Student: The target is a DUF982 domain-containing protein from Alphaproteobacteria, and the binder is a nanobody.

Target: MKSKLWNSPIRIENPETGMVRTVKTVREAKTVLDRFWPDYHGSQHHLAEQVCDEALKGKSRPSEARRAFIAAAVEAHFHIH

Starting design: QVQLVESGGGLVQAGGSLRLSCAASGFSSNVRAMRWYRQAPGKEREWVAAIKVKGGKTYYADSVKGRFTISRDNAKNTVYLQMNSLKPEDTAVYYCNVPTKIGKPYYKNYWGQGTQVTVSA

Folding the sequences together gives this model.
Amino acid sequence: MKSKLWNSPIRIENPETGMVRTVKTVREAKTVLDRFWPDYHGSQHHLAEQVCDEALKGKSRPSEARRAFIAAAVEAHFHIH
Amino acid sequence: QVQLVESGGGLVQAGGSLRLSCAASGFSSNVRAMRWYRQAPGKEREWVAAIKVKGGKTYYADSVKGRFTISRDNAKNTVYLQMNSLKPEDTAVYYCNVPTKIGKPYYKNYWGQGTQVTVSA
């Protein structure tokens, strides 16, 4: 199964750990949402999980997953570089 | 009152070791992670390592992986940075940093005064 590359990678900084990650694909975004998220999981986090899952299955566009991931990161107070 | 006090810095030869400590006091139950940063003269402050309070998972900058180990004393809100195989490029002021949640989604960052680490060739 192929990773879904984004045209423009996202550099995000976790507000708890301070770690910066470059996120290039829907699969990488899903990993961050699942394993490297702050303790608070809001409505945008839930939506982003769903949209990323759908994109990995080919049911939505990678660009929709990217947008949903950004919205979740903003909700959780990540710094986007 | 919130207080972060670093200690353990000093002068050491390349290849040597130092252990930094940061004692945190005055924090409420909202401490989620404790972090180390460093700043060399004329350079931007650089993230070095973090440890999460719950579960104790650790994170490192690529430049220090395998050489530095962050750890925490759960009973005391004290964080440590064991620095091995030190290089001259590790020379910097090392800062302890604690982000606290003050509301959704806001974090307030607290910083210590810093401790100087100097690694000679």

How does the nanobody sit?

Tutor: The structures here are models, so read every effect on binding as a prediction, not a measurement. Numbering runs sequentially along each chain, without an antibody scheme.

The binder gathers around target residues P15 to M19. In CDR1, R32 and A33 lie against E16, R32 forms a salt bridge with target D39, and R35 hydrogen-bonds to the backbone of P15 and E16. Framework W47 and CDR2's A50, K52 and Y59 surround T17, with K52 also pairing with E16. CDR3 reaches target P15, E16, Y40 and H77.

Student: Tell me whether Y106G, in the binder's CDR3, improves predicted affinity.

Tutor: Yes, predicted affinity improves. The tyrosine rests on target H77, whereas glycine only grazes it, and binder K104 and P105 lose contacts with Y40 and H77. Those losses don't explain the gain, though glycine may let the loop bend more comfortably. This mutant becomes the working design.

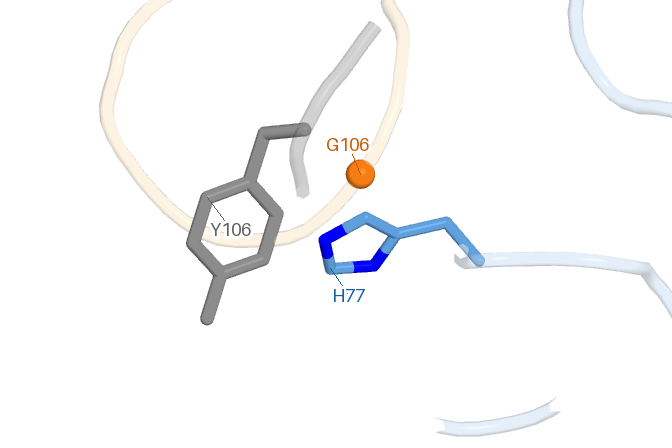
Y106G beside target H77, with the old side chain gray, the new one orange and target residues blue, as in every close-up. Only one of the repeated predictions is pictured each time, with dashes for its possible hydrogen bonds; only those that persist from model to model count as bonds in the text.

Student: Claim: a mutant with K57S in CDR2 and P99Q, G106L and Y107W in CDR3 is predicted to bind about as well as the working design. True or false?

Tutor: False; predicted binding is far worse, and no reliable pose emerges. Beforehand, binder P99 touches target E16, and Y107 lies against P15, E16 and H77. Disturbing that cluster may be costly, but no single change can be blamed.

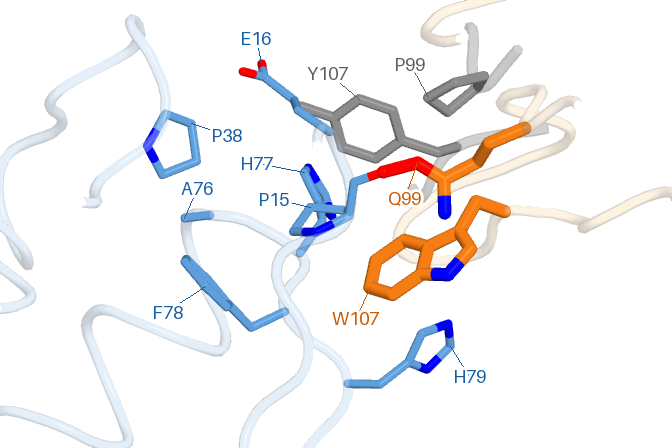
Y107W and P99Q, with target residues including P15, E16 and H77.

Student: Is K54S, in CDR2, a stronger or weaker binder in the model?

Tutor: Neither; it is predicted to be about on par. Lysine and serine both just brush target D39, so the charge seems to contribute little here. K54 stays.

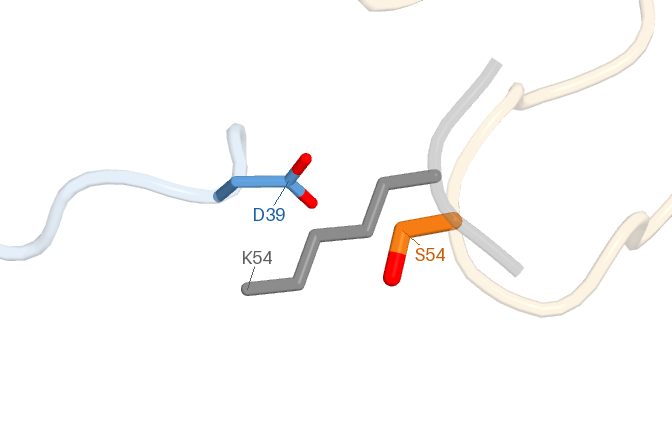
K54S near target D39.

Student: Would you expect A50V, also in CDR2, to bind less well?

Tutor: Yes, weaker binding is expected. Both side chains touch target T17, and valine gains no new partner. The space probably suits a methyl group better than a branched side chain.

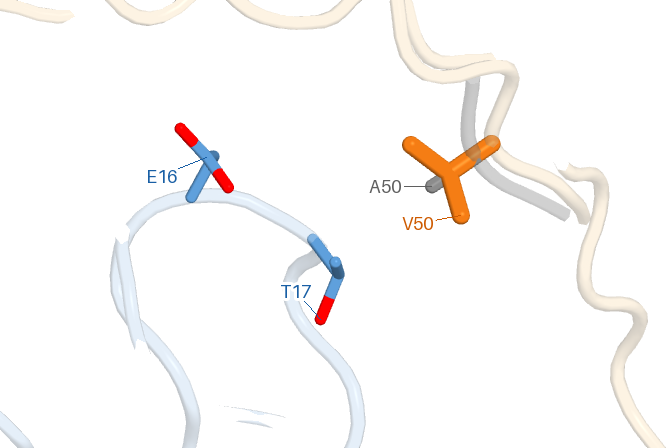
A50V with target E16 and T17.

Student: Does Y107L improve predicted affinity?

Tutor: No, predicted affinity drops. The tyrosine spans target P15, E16 and H77, while leucine finds no lasting contact. Binder R35 also loses its hydrogen bond to P15, and P99 leaves E16. A broad, flat ring seems to fit where a compact greasy group does not.

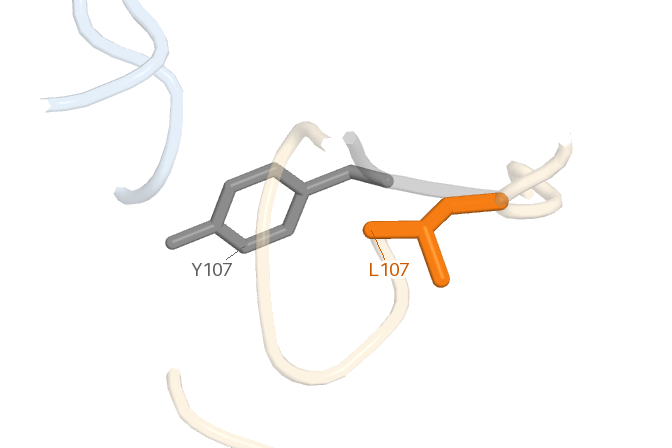
Y107L, with the old binder overlaid on the new pose and no target residue close enough to draw.

Student: True or false: R32F, in CDR1, leaves predicted binding about equal.

Tutor: False; the mutant is predicted to bind worse. Phenylalanine still touches target E16 but cannot keep arginine's salt bridge to it. Binder Y37 and K104 gain contacts, but R35, Y59 and P99 lose some. This acidic patch probably prefers a positive partner.

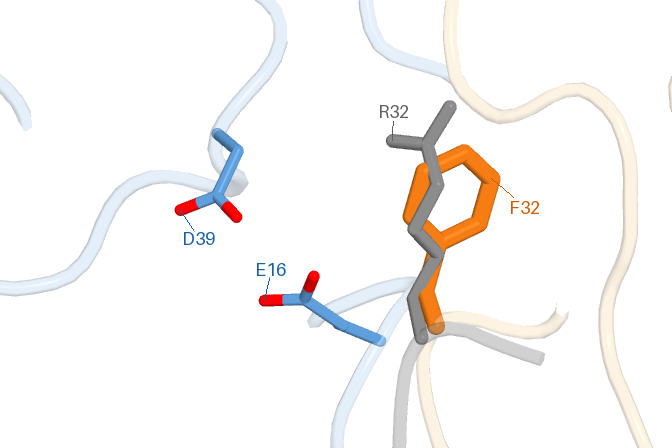
R32F with target E16 and D39.

Student: Next door, is A33G predicted to be stronger or weaker?

Tutor: Far weaker, with no trustworthy pose in the model. Alanine's methyl group sits against target E16. Glycine removes it and loosens the backbone, and either effect could unsettle the site.

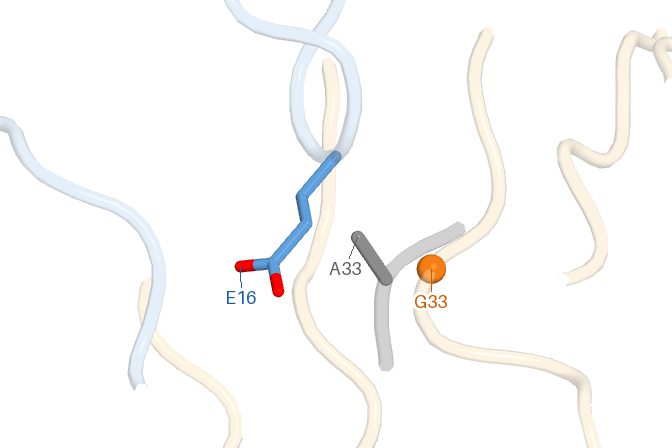
A33G beside target E16.

Student: Should I anticipate weaker binding from K101F, in CDR3?

Tutor: No, comparable binding is anticipated. Lysine skims target H77 and phenylalanine settles against it, but the added contact brings no clear predicted benefit. The change is not kept.

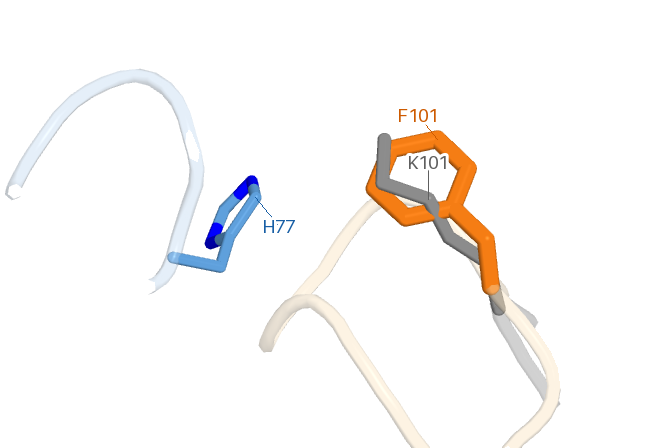
K101F beside target H77.

Student: Tell me whether K104M, in the same loop, improves modeled affinity.

Tutor: Yes, modeled affinity improves. Lysine has no settled contact, whereas methionine lies against target Y40 and its backbone hydrogen-bonds to H77. A flexible, uncharged chain plausibly suits that aromatic surface. Elsewhere, binder R32 trades E16 for a salt bridge with D39, Y37 bonds to target E13, and R35 loses its bond to E16. This is now the working design.

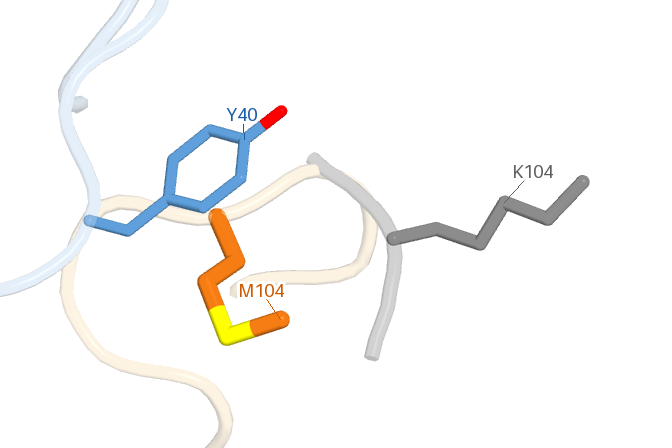
K104M beside target Y40, with the old binder overlaid on the new pose.

Student: Claim: T100V, also in CDR3, is predicted to bind about equally. True or false?

Tutor: False; predicted binding is worse. Neither residue holds a contact with the target, so the effect looks indirect, perhaps because threonine's hydroxyl helps shape the loop. Binder I102 leaves target P15 and Y37 loses E13, although R35 and K52 gain some contacts.

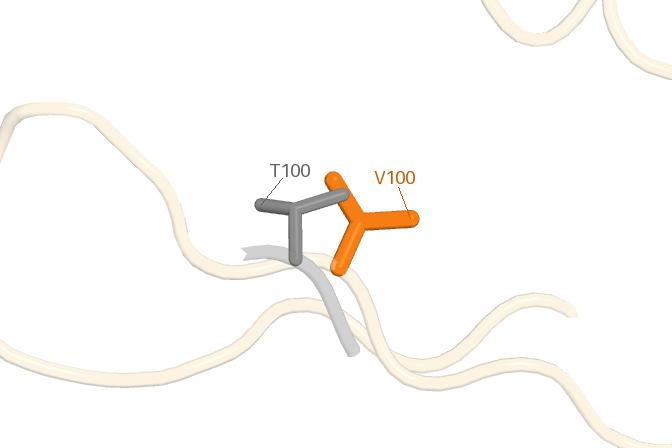
T100V, with no target residue close enough to draw.

Student: Is the mutant combining R32K, M104R, P105G and G106R predicted to be stronger or weaker?

Tutor: Far weaker in the prediction. Position 32 loses its salt bridge to target D39, and positions 104 and 105 both leave Y40. G105 gains a backbone hydrogen bond to H77, while R106 finds no partner. The losses probably add up, but their shares can't be separated.

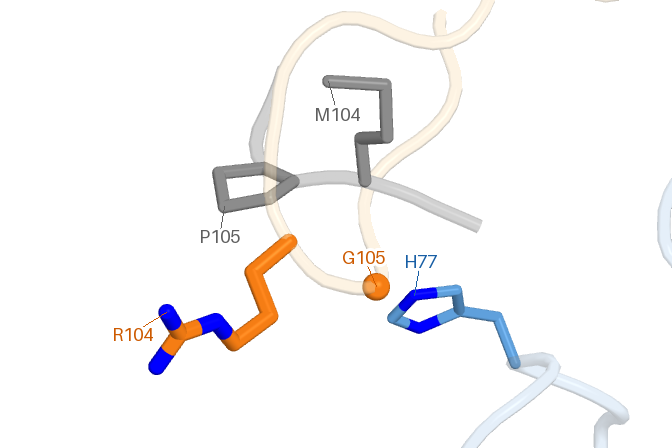
M104R and P105G near target H77, with the old binder overlaid on the new pose.

Student: Would you expect R32P to bind less well?

Tutor: Yes, weaker binding is expected. Proline touches target E16 but gives up the salt bridge with D39, and binder M104 and P105 come off Y40. As with phenylalanine, the missing charge is a likely cause.

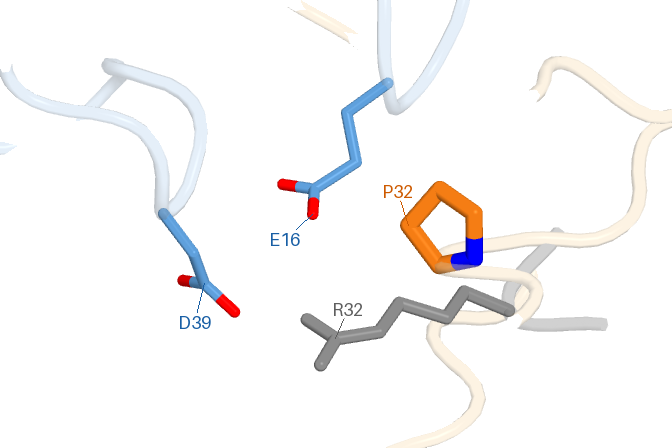
R32P with target E16 and D39.

Student: Does K101R improve predicted affinity?

Tutor: No, predicted affinity is steady. Neither side chain engages the target consistently, and the charge is unchanged. The working design keeps its lysine.

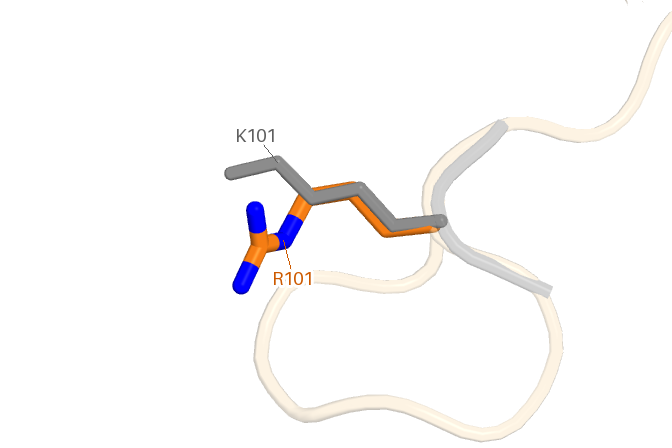
K101R, with no target residue close enough to draw.

Student: True or false: Y107K and the working design bind about equally in the model.

Tutor: False; the mutant's predicted binding is far worse. Tyrosine touches target P15 and H77 and hydrogen-bonds to P15's backbone, and lysine keeps none of this. Despite some new contacts elsewhere, binder R32, A33 and R35 lose links to D39, E16 and P15, suggesting that the ring steadies the wider interface.

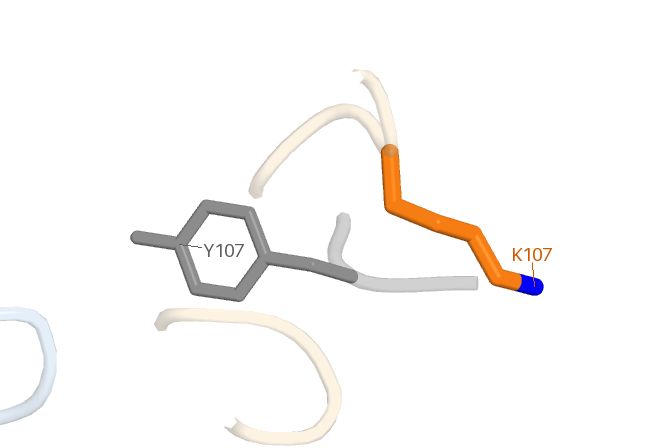
Y107K, with the old binder overlaid on the new pose and no target residue close enough to draw.

Student: Do K52L, P99V, K101R and P105G together make a stronger or weaker predicted binder?

Tutor: Stronger, by prediction. Position 52 gives up its salt bridge with target E16, and the leucine nestles against T17. R101 reaches Y40 as position 105 leaves it, and V99, like the proline, only brushes P15 and E16. Binder K54 now pairs with D39. Nonpolar contact with T17 may help, but no change earns sole credit, and K101R alone made little difference. All four enter the working design.

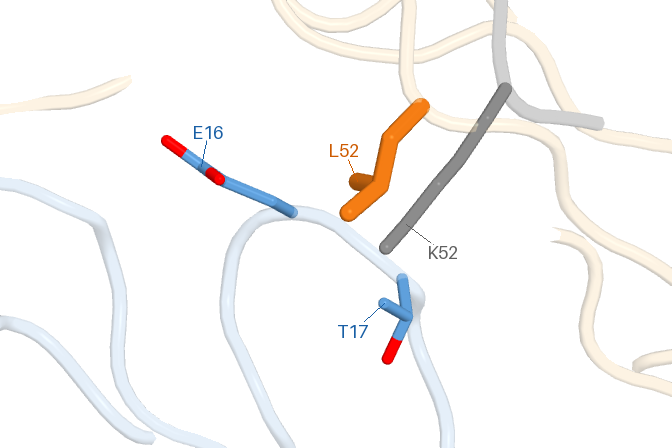
K52L with target E16 and T17.

Student: Should I anticipate weaker binding from K57E, in CDR2?

Tutor: No, comparable binding is anticipated. Lysine only grazes target F36, and glutamate has no regular contact. Tolerating a reversed charge suggests a peripheral position. K57 stays.

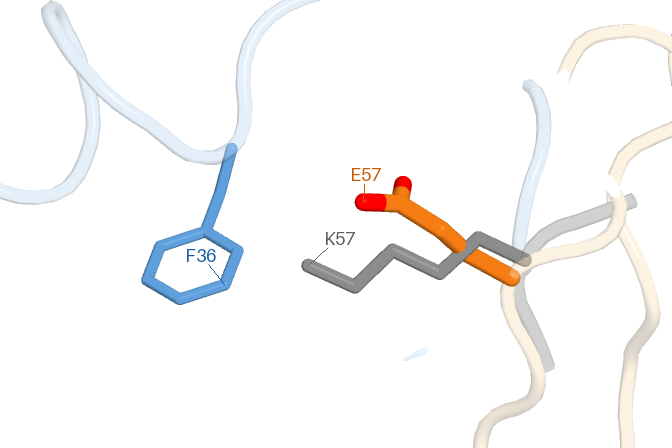
K57E near target F36.

Student: Tell me whether M34E, L52K, R101K and G106D together improve predicted affinity.

Tutor: No, predicted affinity drops. K52 forms salt bridges with target E16 and D39, and D106 hydrogen-bonds to H77, but position 101 leaves Y40 and binder R32 loses D39. Position 34, in CDR1, makes no steady target contact either way; it usually faces a nanobody's core, where a charge could be disruptive. The cause remains open.

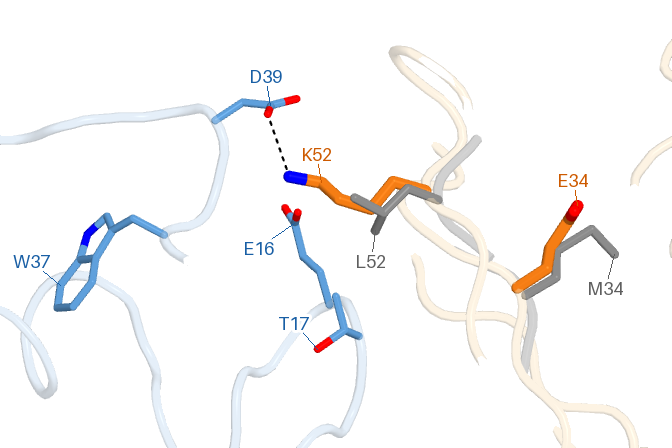
L52K and M34E, with target E16, T17, W37 and D39.

Student: Claim: Y107R leaves predicted binding about equal. True or false?

Tutor: False; predicted binding is far worse. Arginine makes a salt bridge with target E16 but abandons tyrosine's contacts with P15 and H77, and binder K54 loses D39. A charge pair apparently cannot replace the ring.

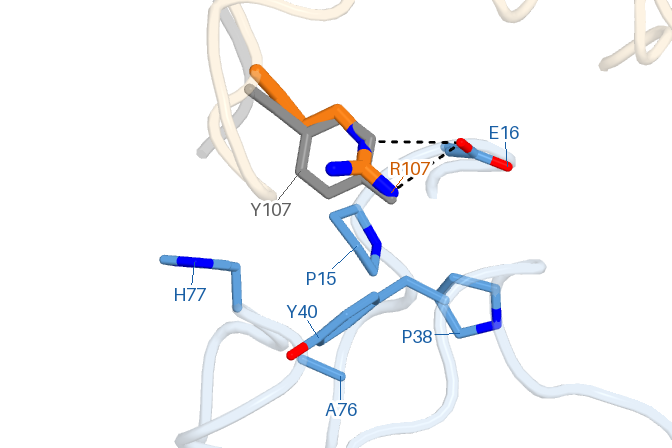
Y107R, with target residues including P15, E16 and H77.

Student: Which design comes out best overall?

Tutor: The one carrying K52L, P99V, K101R, K104M, P105G and Y106G. Its predicted binding is far better than the starting design's, and its modeled interface is confident.

Final design: QVQLVESGGGLVQAGGSLRLSCAASGFSSNVRAMRWYRQAPGKEREWVAAILVKGGKTYYADSVKGRFTISRDNAKNTVYLQMNSLKPEDTAVYYCNVVTRIGMGGYKNYWGQGTQVTVSA

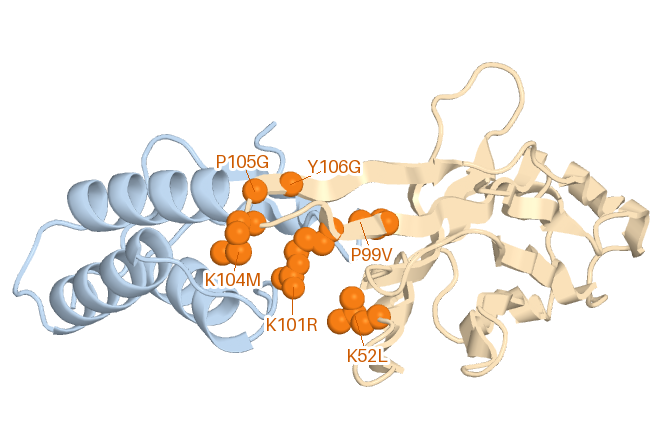
The whole final complex, with the target pale blue, the binder pale orange and side chains that differ from the start as orange spheres.

Student: So what does this target want from a binder?

Tutor: The predictions favor a close fit around target P15 to M19. On the binder, that means tyrosine at 107 across P15, E16 and H77, arginine at 32 for the acidic E16 and D39, and small alanines at 33 and 50 against E16 and T17. R35 and W47 hydrogen-bond to the target backbone, though neither is varied.

In CDR3 they favor glycine over tyrosine at 106, methionine over lysine at 104, and threonine over valine at 100, although none of these is a main contact in the final model. L52 against T17 and R101 against Y40 are supported only as part of a group, and positions 54 and 57 look tolerant.

The predictions argue against trading the ring at 107 for an aliphatic or positive side chain, removing the charge at 32, shrinking 33 or enlarging 50. They also caution against assuming that a new salt bridge makes a better design.